# Designing a nanobody against a CheW-like domain

The target is a CheW-like domain-containing protein from Nitrosococcus.

Target sequence: MSPDSIAMTSLRRLIGYQVQHQGIPCQIVEVLEEGPVLVLQEIACNRVIQPDQFGKARRWVPQILEIRVRGSSGQLTPGFLDLGVVQFLLP

Starting nanobody, numbered sequentially along the chain: QVQLQESGGGLVQAGGSLRLSCAASGTSSSPNAMGWYRQAPGKEREFVAAIDIDGNTNYADSVKGRFTISRDNAKNTVYLQMNSLKPEDTAVYYCAVAAYDSAVGDDVVYWGQGTQVTVSS

A model of the two together, with the target as the first chain:
């Protein structure tokens, strides 16, 4: 493993940063060392609260999403590249 | 072996412009990220600007609207166009590059030797 550490130190600076994931505004809330993996939480509800099959409103629950930074061979994943934050790999 | 060569620094009057260049050599492919940092005497090194291989940019608030980062992927060179320079921009400017290193199996950050920018009033 790289002595760092570029990946983990720089990735943790993203915690709190707002990104778009498939058009949905999200916030990076955590970085998991295994992977590494960015954990995203939807900031705003872009989903209309839908009635259930009995006509009752359902509560909106923010989704938690995981984006792997690197694939099995160490390459940056398309999911990470699409967030537009690769420049933050610099410390 | 990755090596960085900065150029373009110097002395300029307030309100003037300079363009910094940093050429990266010894890489097997275009660096994933390139950027600029600066350090004034008595201060910690601070982020100035960065650009990734796809052209996404990030700037420090203190330079937004005055500095423009760009890169030429064919030359593995990053540029910092500095306009409307102020005396507080006086610092040593360092190029930083994140490039894949196959021996490590990961991206590694390389640093230039620095180039002095001095803005006089």
């Amino acid at each position: 493993m790289s002595p760092d550490s570029i990946a983990m130190t720089s990735l943790r600076r993203l915690i709190g940063y707002q990104v778009q994931h498939q058009g949905i505004p999200c916030q990076i809330v955590e970085v998991l060392e295994e992977g590494p993996v960015l954990v995203l939480q939807e900031i705003a509800c872009n989903r209309v609260i839908q009635p259930d099959q009995f006509g009752k409103a359902r509560r909106w629950v923010p989704q938690i999403l995981e984006i792997r930074v690197r694939g099995s061979s160490g390459q940056l994943t398309p999911g990470f590249l699409d967030l537009g934050v690769v420049q933050f790999l610099l410390p | 072996q990755v090596q960085l060569q900065e150029s373009g620094g110097g002395l300029v009057q307030a309100g003037g412009s300079l363009r910094l260049s940093c050429a990266a050599s010894g890489t097997s492919s275009s660096p994933n990220a390139m950027g600029w940092y600066r350090q004034a005497p008595g201060k910690e090194r601070e982020f100035v600007a960065a650009i990734d291989i796809d052209g996404n940019t990030n700037y420090a608030d203190s330079v937004k609207g005055r500095f423009t980062i760009s890169r030429d992927n064919a030359k593995n060179t990053v540029y910092l166009q500095m306009n409307s320079l102020k005396p507080e921009d006086t610092a040593v400017y360092y190029c930083a590059v994140a490039a894949y290193d196959s021996a490590v199996g990961d991206d590694v950050v390389y640093w230039g030797q620095g180039t002095q920018v001095t803005v006089s009033s």

All structures and binding effects described here are computed estimates that no experiment has tested.

## D54G/Y100F/D107Y

What happens when CDR2 and CDR3 each lose an aspartate, and Y100 loses its hydroxyl?

Prediction: The candidate is predicted to bind better and becomes the reference. The starting nanobody cannot be placed reliably, but this one can. Its Y107 lies against target I6, Q75 and L76, hydrogen bonding to Q75 and the backbones of I6 and L76. Binder F100 also meets Q75, while G54 makes no lasting contact. The mutations share the credit.

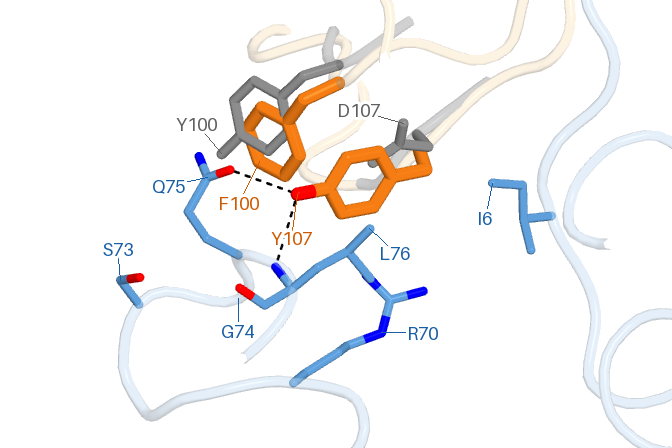
D107Y and Y100F near target I6, Q75 and L76, with old side chains gray, new ones orange and target residues blue. Each close-up shows one of several predicted models, with close polar atoms joined by dashes; the text goes by what most predictions agree on, which may be fewer bonds.

## N32D

Does a negative charge at this CDR1 position matter?

Prediction: Modelled binding is about unchanged, so the reference stays. N32 rests against target L76, whereas the similarly shaped D32 only grazes L76 and V86. Binder V108, V109 and W111 also lose contacts with target P3 and D4, at no evident cost.

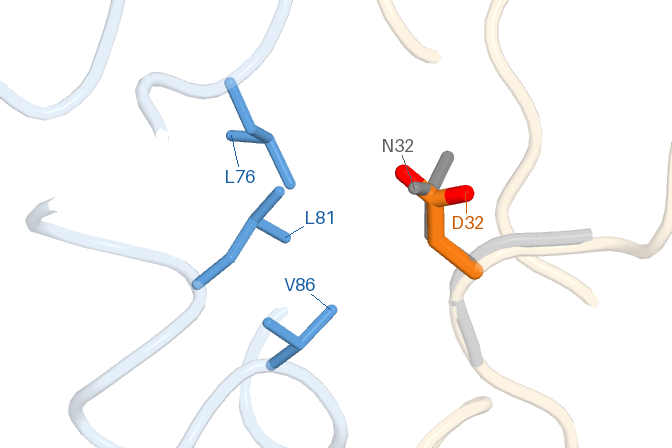
N32D beside target L76, L81 and V86.

## N56Y

How does an aromatic ring fare in CDR2?

Prediction: The modelled interaction gets stronger, and N56Y is carried forward. Both residues sit against target G84. Glycine has no side chain, so a broad ring may cover its exposed backbone better than a small amide does.

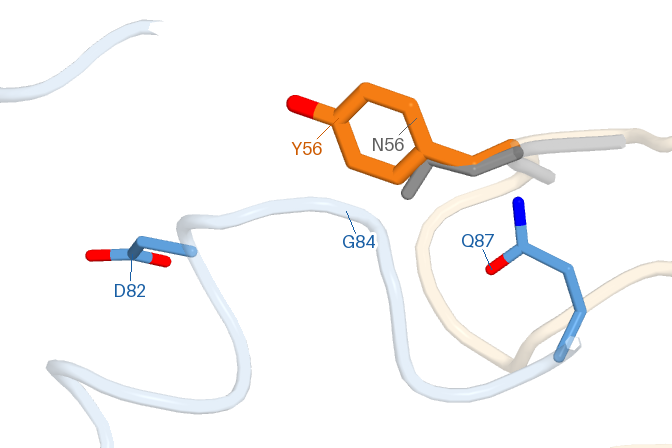
N56Y beside target D82, G84 and Q87.

## A98L

What does a larger hydrophobic side chain do at this CDR3 position?

Prediction: This is a predicted gain, and L98 joins the reference. A98 only brushes target L90, while leucine reaches lightly to S5, V86, L89 and L90. It plausibly fills space beside this largely nonpolar patch.

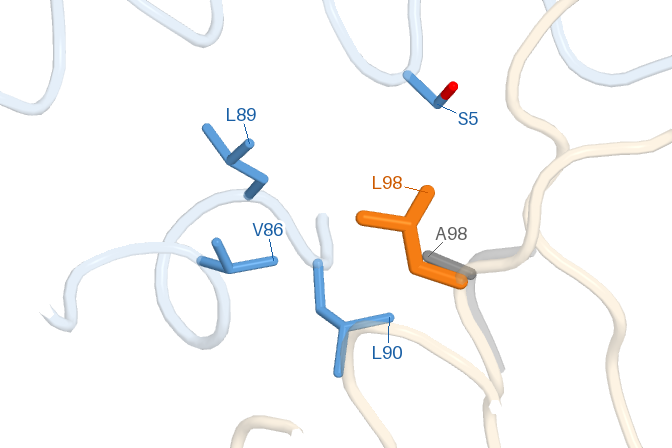
A98L among target S5, V86, L89 and L90.

## V97K/L98F/V109P

What if CDR3 takes a lysine, a phenylalanine and a proline together?

Prediction: The candidate is a far poorer predicted binder and is dropped. In the reference, all three positions lie near target L90, with binder V109 resting on L90 and P91. The candidate cannot be positioned reliably. Charge near a nonpolar patch, extra bulk or proline's rigid backbone could each be responsible.

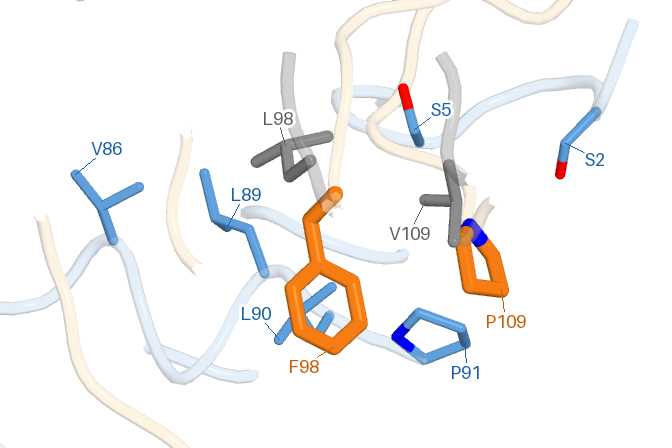
L98F and V109P laid onto the reference pose, near target S5, V86, L89, L90 and P91.

## Y56L

Can leucine stand in for the CDR2 tyrosine?

Prediction: The calculation strongly disfavors it, and Y56 stays. Leucine still touches target G84, so the contacts do not explain the loss. Hydrophobicity alone seems insufficient here.

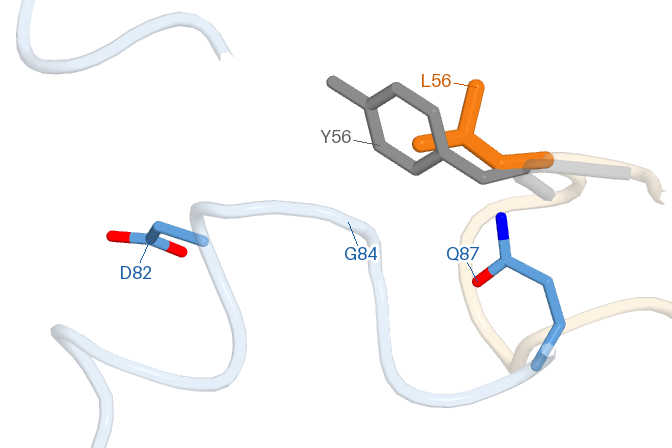
Y56L beside target D82, G84 and Q87.

## L98V

What follows from shortening this CDR3 side chain by one carbon?

Prediction: A large predicted loss follows, so L98 is kept. Valine sits more firmly against target L89 and L90 but no longer reaches S5 or V86. Elsewhere, binder Y37 loses its packing with target P91, and binder Y107 with target I6. Closer local contact may come at the expense of the wider fit.

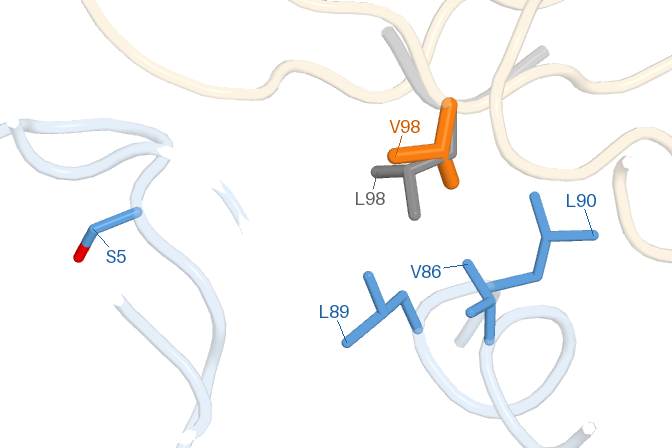
L98V among target S5, V86, L89 and L90.

## A33S

How does an added hydroxyl in CDR1 affect binding?

Prediction: The candidate is predicted to bind worse, and A33 remains. Both side chains lie against target V86 and L90. Serine probably pays for placing a polar group between nonpolar neighbors without gaining a hydrogen bond to the target.

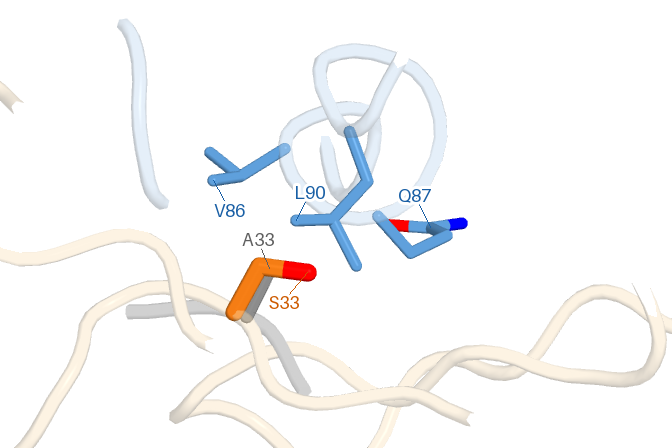
A33S beside target V86, Q87 and L90.

## D52Y

What does exchanging this CDR2 aspartate for tyrosine do?

Prediction: The modelled interaction gets much weaker, and the reference is unchanged. D52 fits against target V86 and Q87, but with tyrosine no dependable binding arrangement emerges. The ring may be too large for this spot beside the target helix.

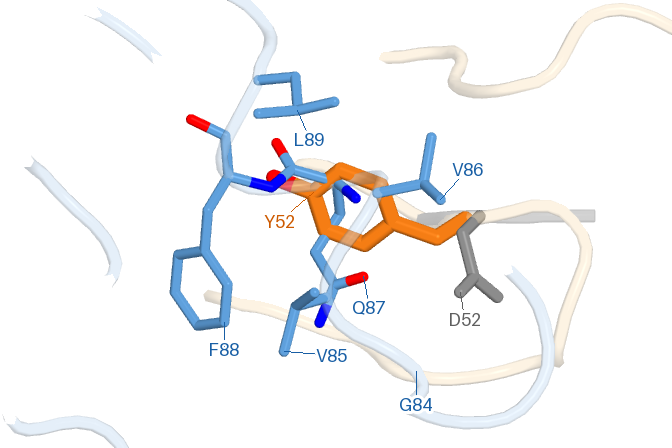
D52Y laid onto the reference pose, near target V86, Q87 and their neighbors.

## Y56M

How does flexible methionine compare with the CDR2 tyrosine?

Prediction: The two are about level in predicted binding, so Y56 stays. Methionine keeps the contact with target G84, although binder D52 loses its contact with target V86. A ring is therefore not essential. Tyrosine and methionine both reach farther than asparagine or leucine, which may be what counts.

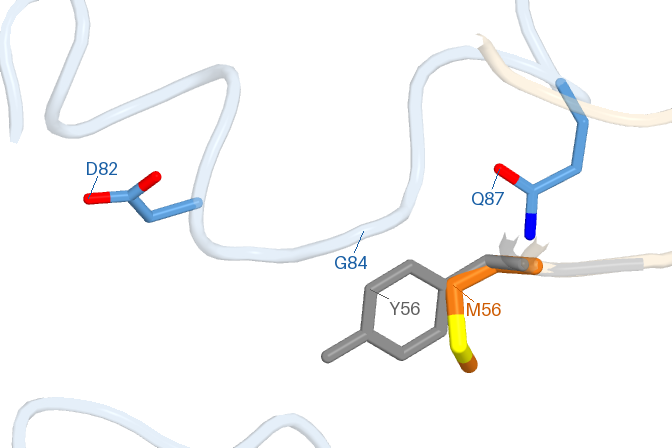
Y56M beside target D82, G84 and Q87.

## V97T

Does a polar residue of valine's shape change anything here in CDR3?

Prediction: The calculation shows no clear preference, and V97 is retained. Either residue only skims target L90, which may explain the tolerance. Binder V109 loses its contact with L90 without an apparent penalty.

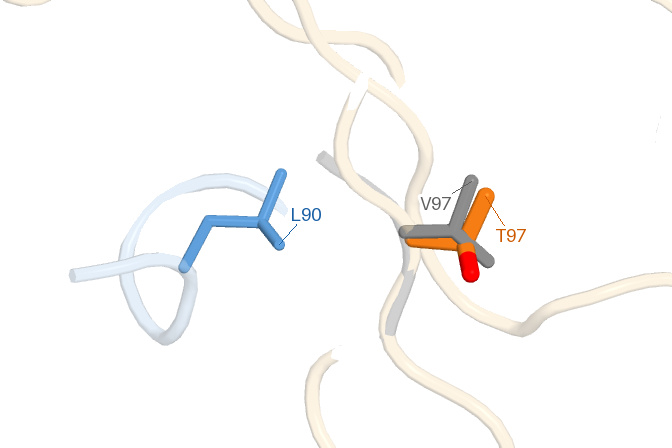
V97T near target L90.

## N32D, with Y56 and L98 present

What does this CDR1 mutation do in the current reference?

Prediction: This time it is favored, and D32 is carried forward. N32 now only grazes target L81 and V86, while D32 settles against target L76. No salt bridge to the target accounts for the gain. The same mutation made no difference earlier, so its value seems to depend on how the rest of the binder positions the loop.

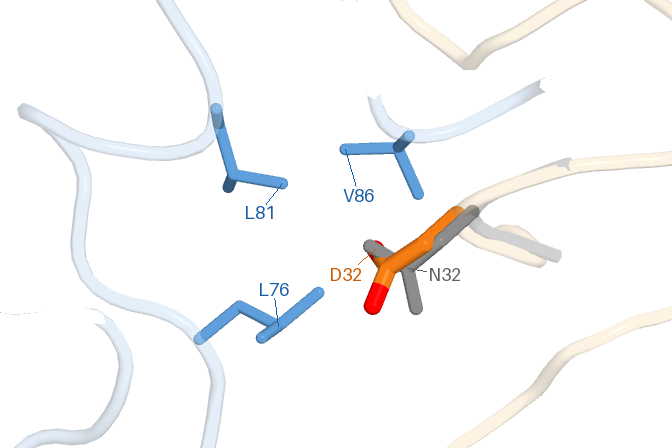
N32D in the updated reference, beside target L76, L81 and V86.

## A33G/G35S/Y107M

What if two small CDR1 residues change while methionine replaces Y107 in CDR3?

Prediction: The candidate is predicted to bind much worse and is set aside. G33 has only faint contact with target V86 and L90, and position 35 stays marginal to L90. M107 keeps target Q75 and L76 but loses I6 and the hydrogen bond to the L76 backbone. Binder W111 also leaves target P91.

Binder Y37 gains a hydrogen bond to the target L90 backbone, and binder N58 meets target Q87, but these evidently do not compensate. No single mutation can be blamed.

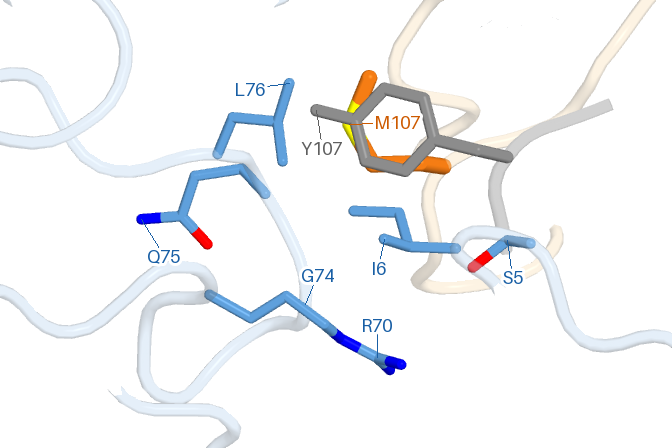
Y107M near target I6, Q75 and L76.

## F100L

Does it matter whether this CDR3 residue is aromatic?

Prediction: Leucine gives a predicted loss, so F100 stays. Phenylalanine lies against target Q75, while leucine finds no consistent partner, even as binder L98 moves closer to target L89. The ring probably supplies the reach needed to meet this target loop.

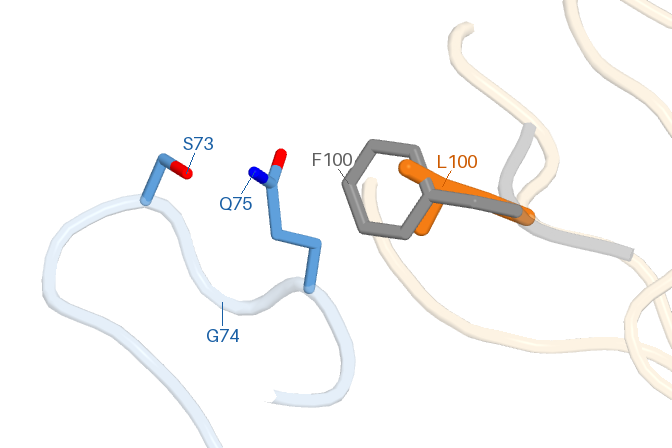
F100L beside target S73, G74 and Q75.

## D106V

What happens when valine replaces this charged CDR3 residue?

Prediction: The candidate is a better predicted binder and becomes the reference. D106 forms a salt bridge with target R70, which V106 gives up to rest against target D4. New hydrogen bonds link the backbone of binder Y107 to target D4 and S5, and that of binder V109 to S5. Valine favors an extended backbone and may help CDR3 align with the target's N-terminal segment, outweighing the lost charge pair.

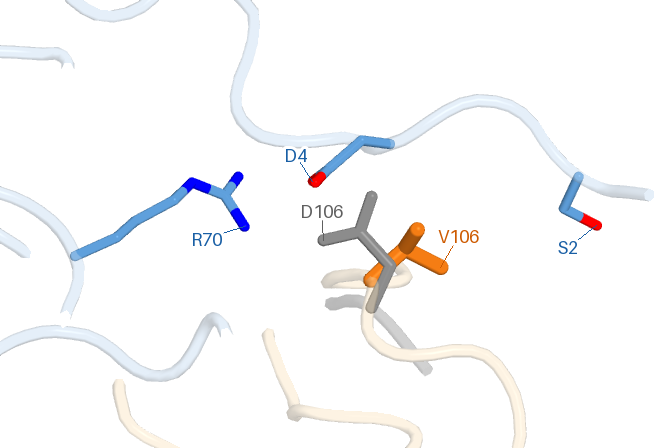
D106V near target S2, D4 and R70.

## F100Y

What does restoring the hydroxyl at this CDR3 position do?

Prediction: Modelled binding hardly changes, and F100 is kept. Both rings lie against target G74 and Q75. Tyrosine adds a hydrogen bond to the target S73 backbone, which may merely replace one to water. The ring seems to matter more than the hydroxyl.

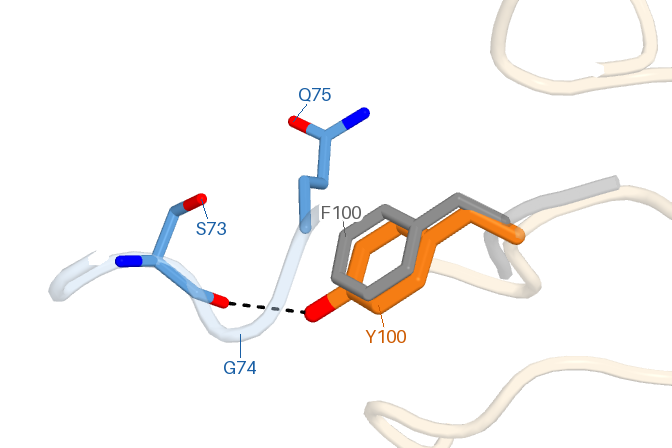
F100Y beside target S73, G74 and Q75.

## Y107N

Can a small polar side chain take this CDR3 tyrosine's place?

Prediction: The predicted loss is large, and Y107 remains. Asparagine keeps contact with target I6 and a backbone pairing with S5, and adds a hydrogen bond to target R70. It loses tyrosine's contacts with target Q75 and L76 and the bond to D4. Tyrosine's value probably lies in bridging the target's N-terminal segment and the loop around Q75.

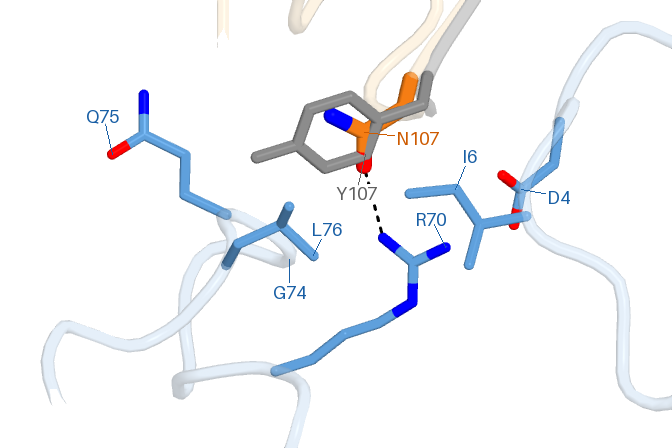
Y107N among target D4, I6, R70, Q75 and L76.

## A50L/V108S/V109L

What comes of two leucines and a serine spread across CDR2 and CDR3?

Prediction: The calculation strongly disfavors the combination, and the reference stands. There, binder A50 meets target Q87, binder V108 skims target S5, and binder V109 hydrogen bonds to S5 while resting on target L90 and P91. The candidate has no trustworthy placement. Crowding by either leucine is plausible, but the three effects cannot be separated.

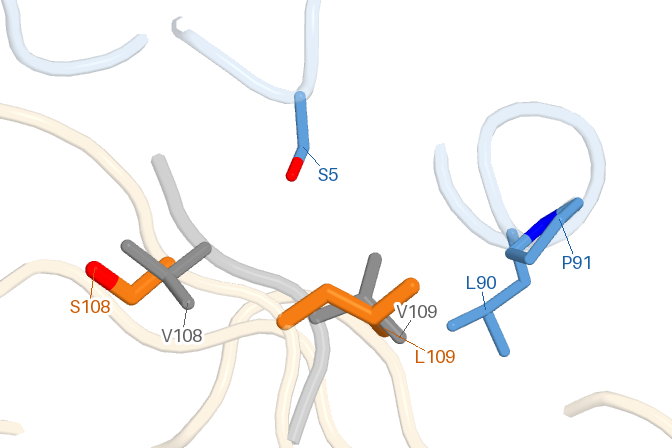
V109L and V108S laid onto the reference pose, near target S5, L90 and P91.

## What this target wants from a binder

The best design carries N32D/D54G/N56Y/A98L/Y100F/D106V/D107Y. It is predicted to bind far better than the start, with a confidently modelled interface.

Final sequence: QVQLQESGGGLVQAGGSLRLSCAASGTSSSPDAMGWYRQAPGKEREFVAAIDIGGYTNYADSVKGRFTISRDNAKNTVYLQMNSLKPEDTAVYYCAVLAFDSAVGVYVVYWGQGTQVTVSS

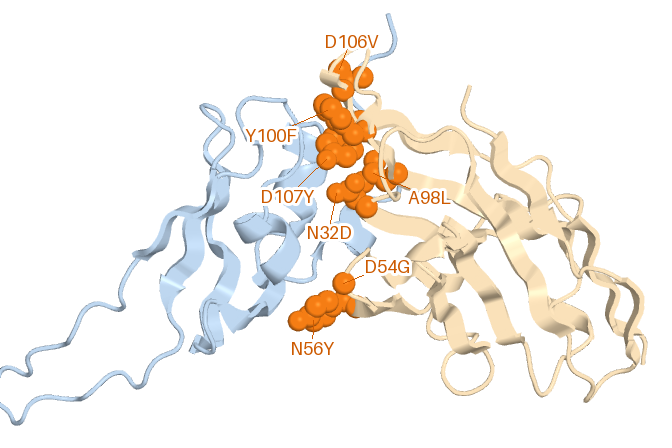
The final complex, with the target pale blue, the binder pale orange and side chains that differ from the start as orange spheres.

The predictions favor a CDR3 that hydrogen bonds through its backbone to target D4 and S5, helped by valine at binder position 106. They favor tyrosine at 107, spanning target I6, Q75 and L76, and an aromatic ring at 100 against target G74 and Q75. Leucine is preferred at 98, where it now meets target I6.

Along the target's C-terminal stretch, the calculation favors tyrosine or methionine at binder position 56 over target G84, alanine at 33 against target V86 and L90, and compact D52 beside target V86 and Q87. Binder A50 and N58 meet target Q87 and F88, respectively, while V109 and framework Y37 and W111 gather around target P91. Aspartate at 32, next to target L76, is favored only in the later background.

The single mutations to avoid, by these predictions, are serine at 33, tyrosine at 52, leucine at 56 or 100, valine at 98 and asparagine at 107. Overall, the models reward side chains sized to fit and backbone pairing more than an isolated salt bridge or an extra side-chain hydrogen bond.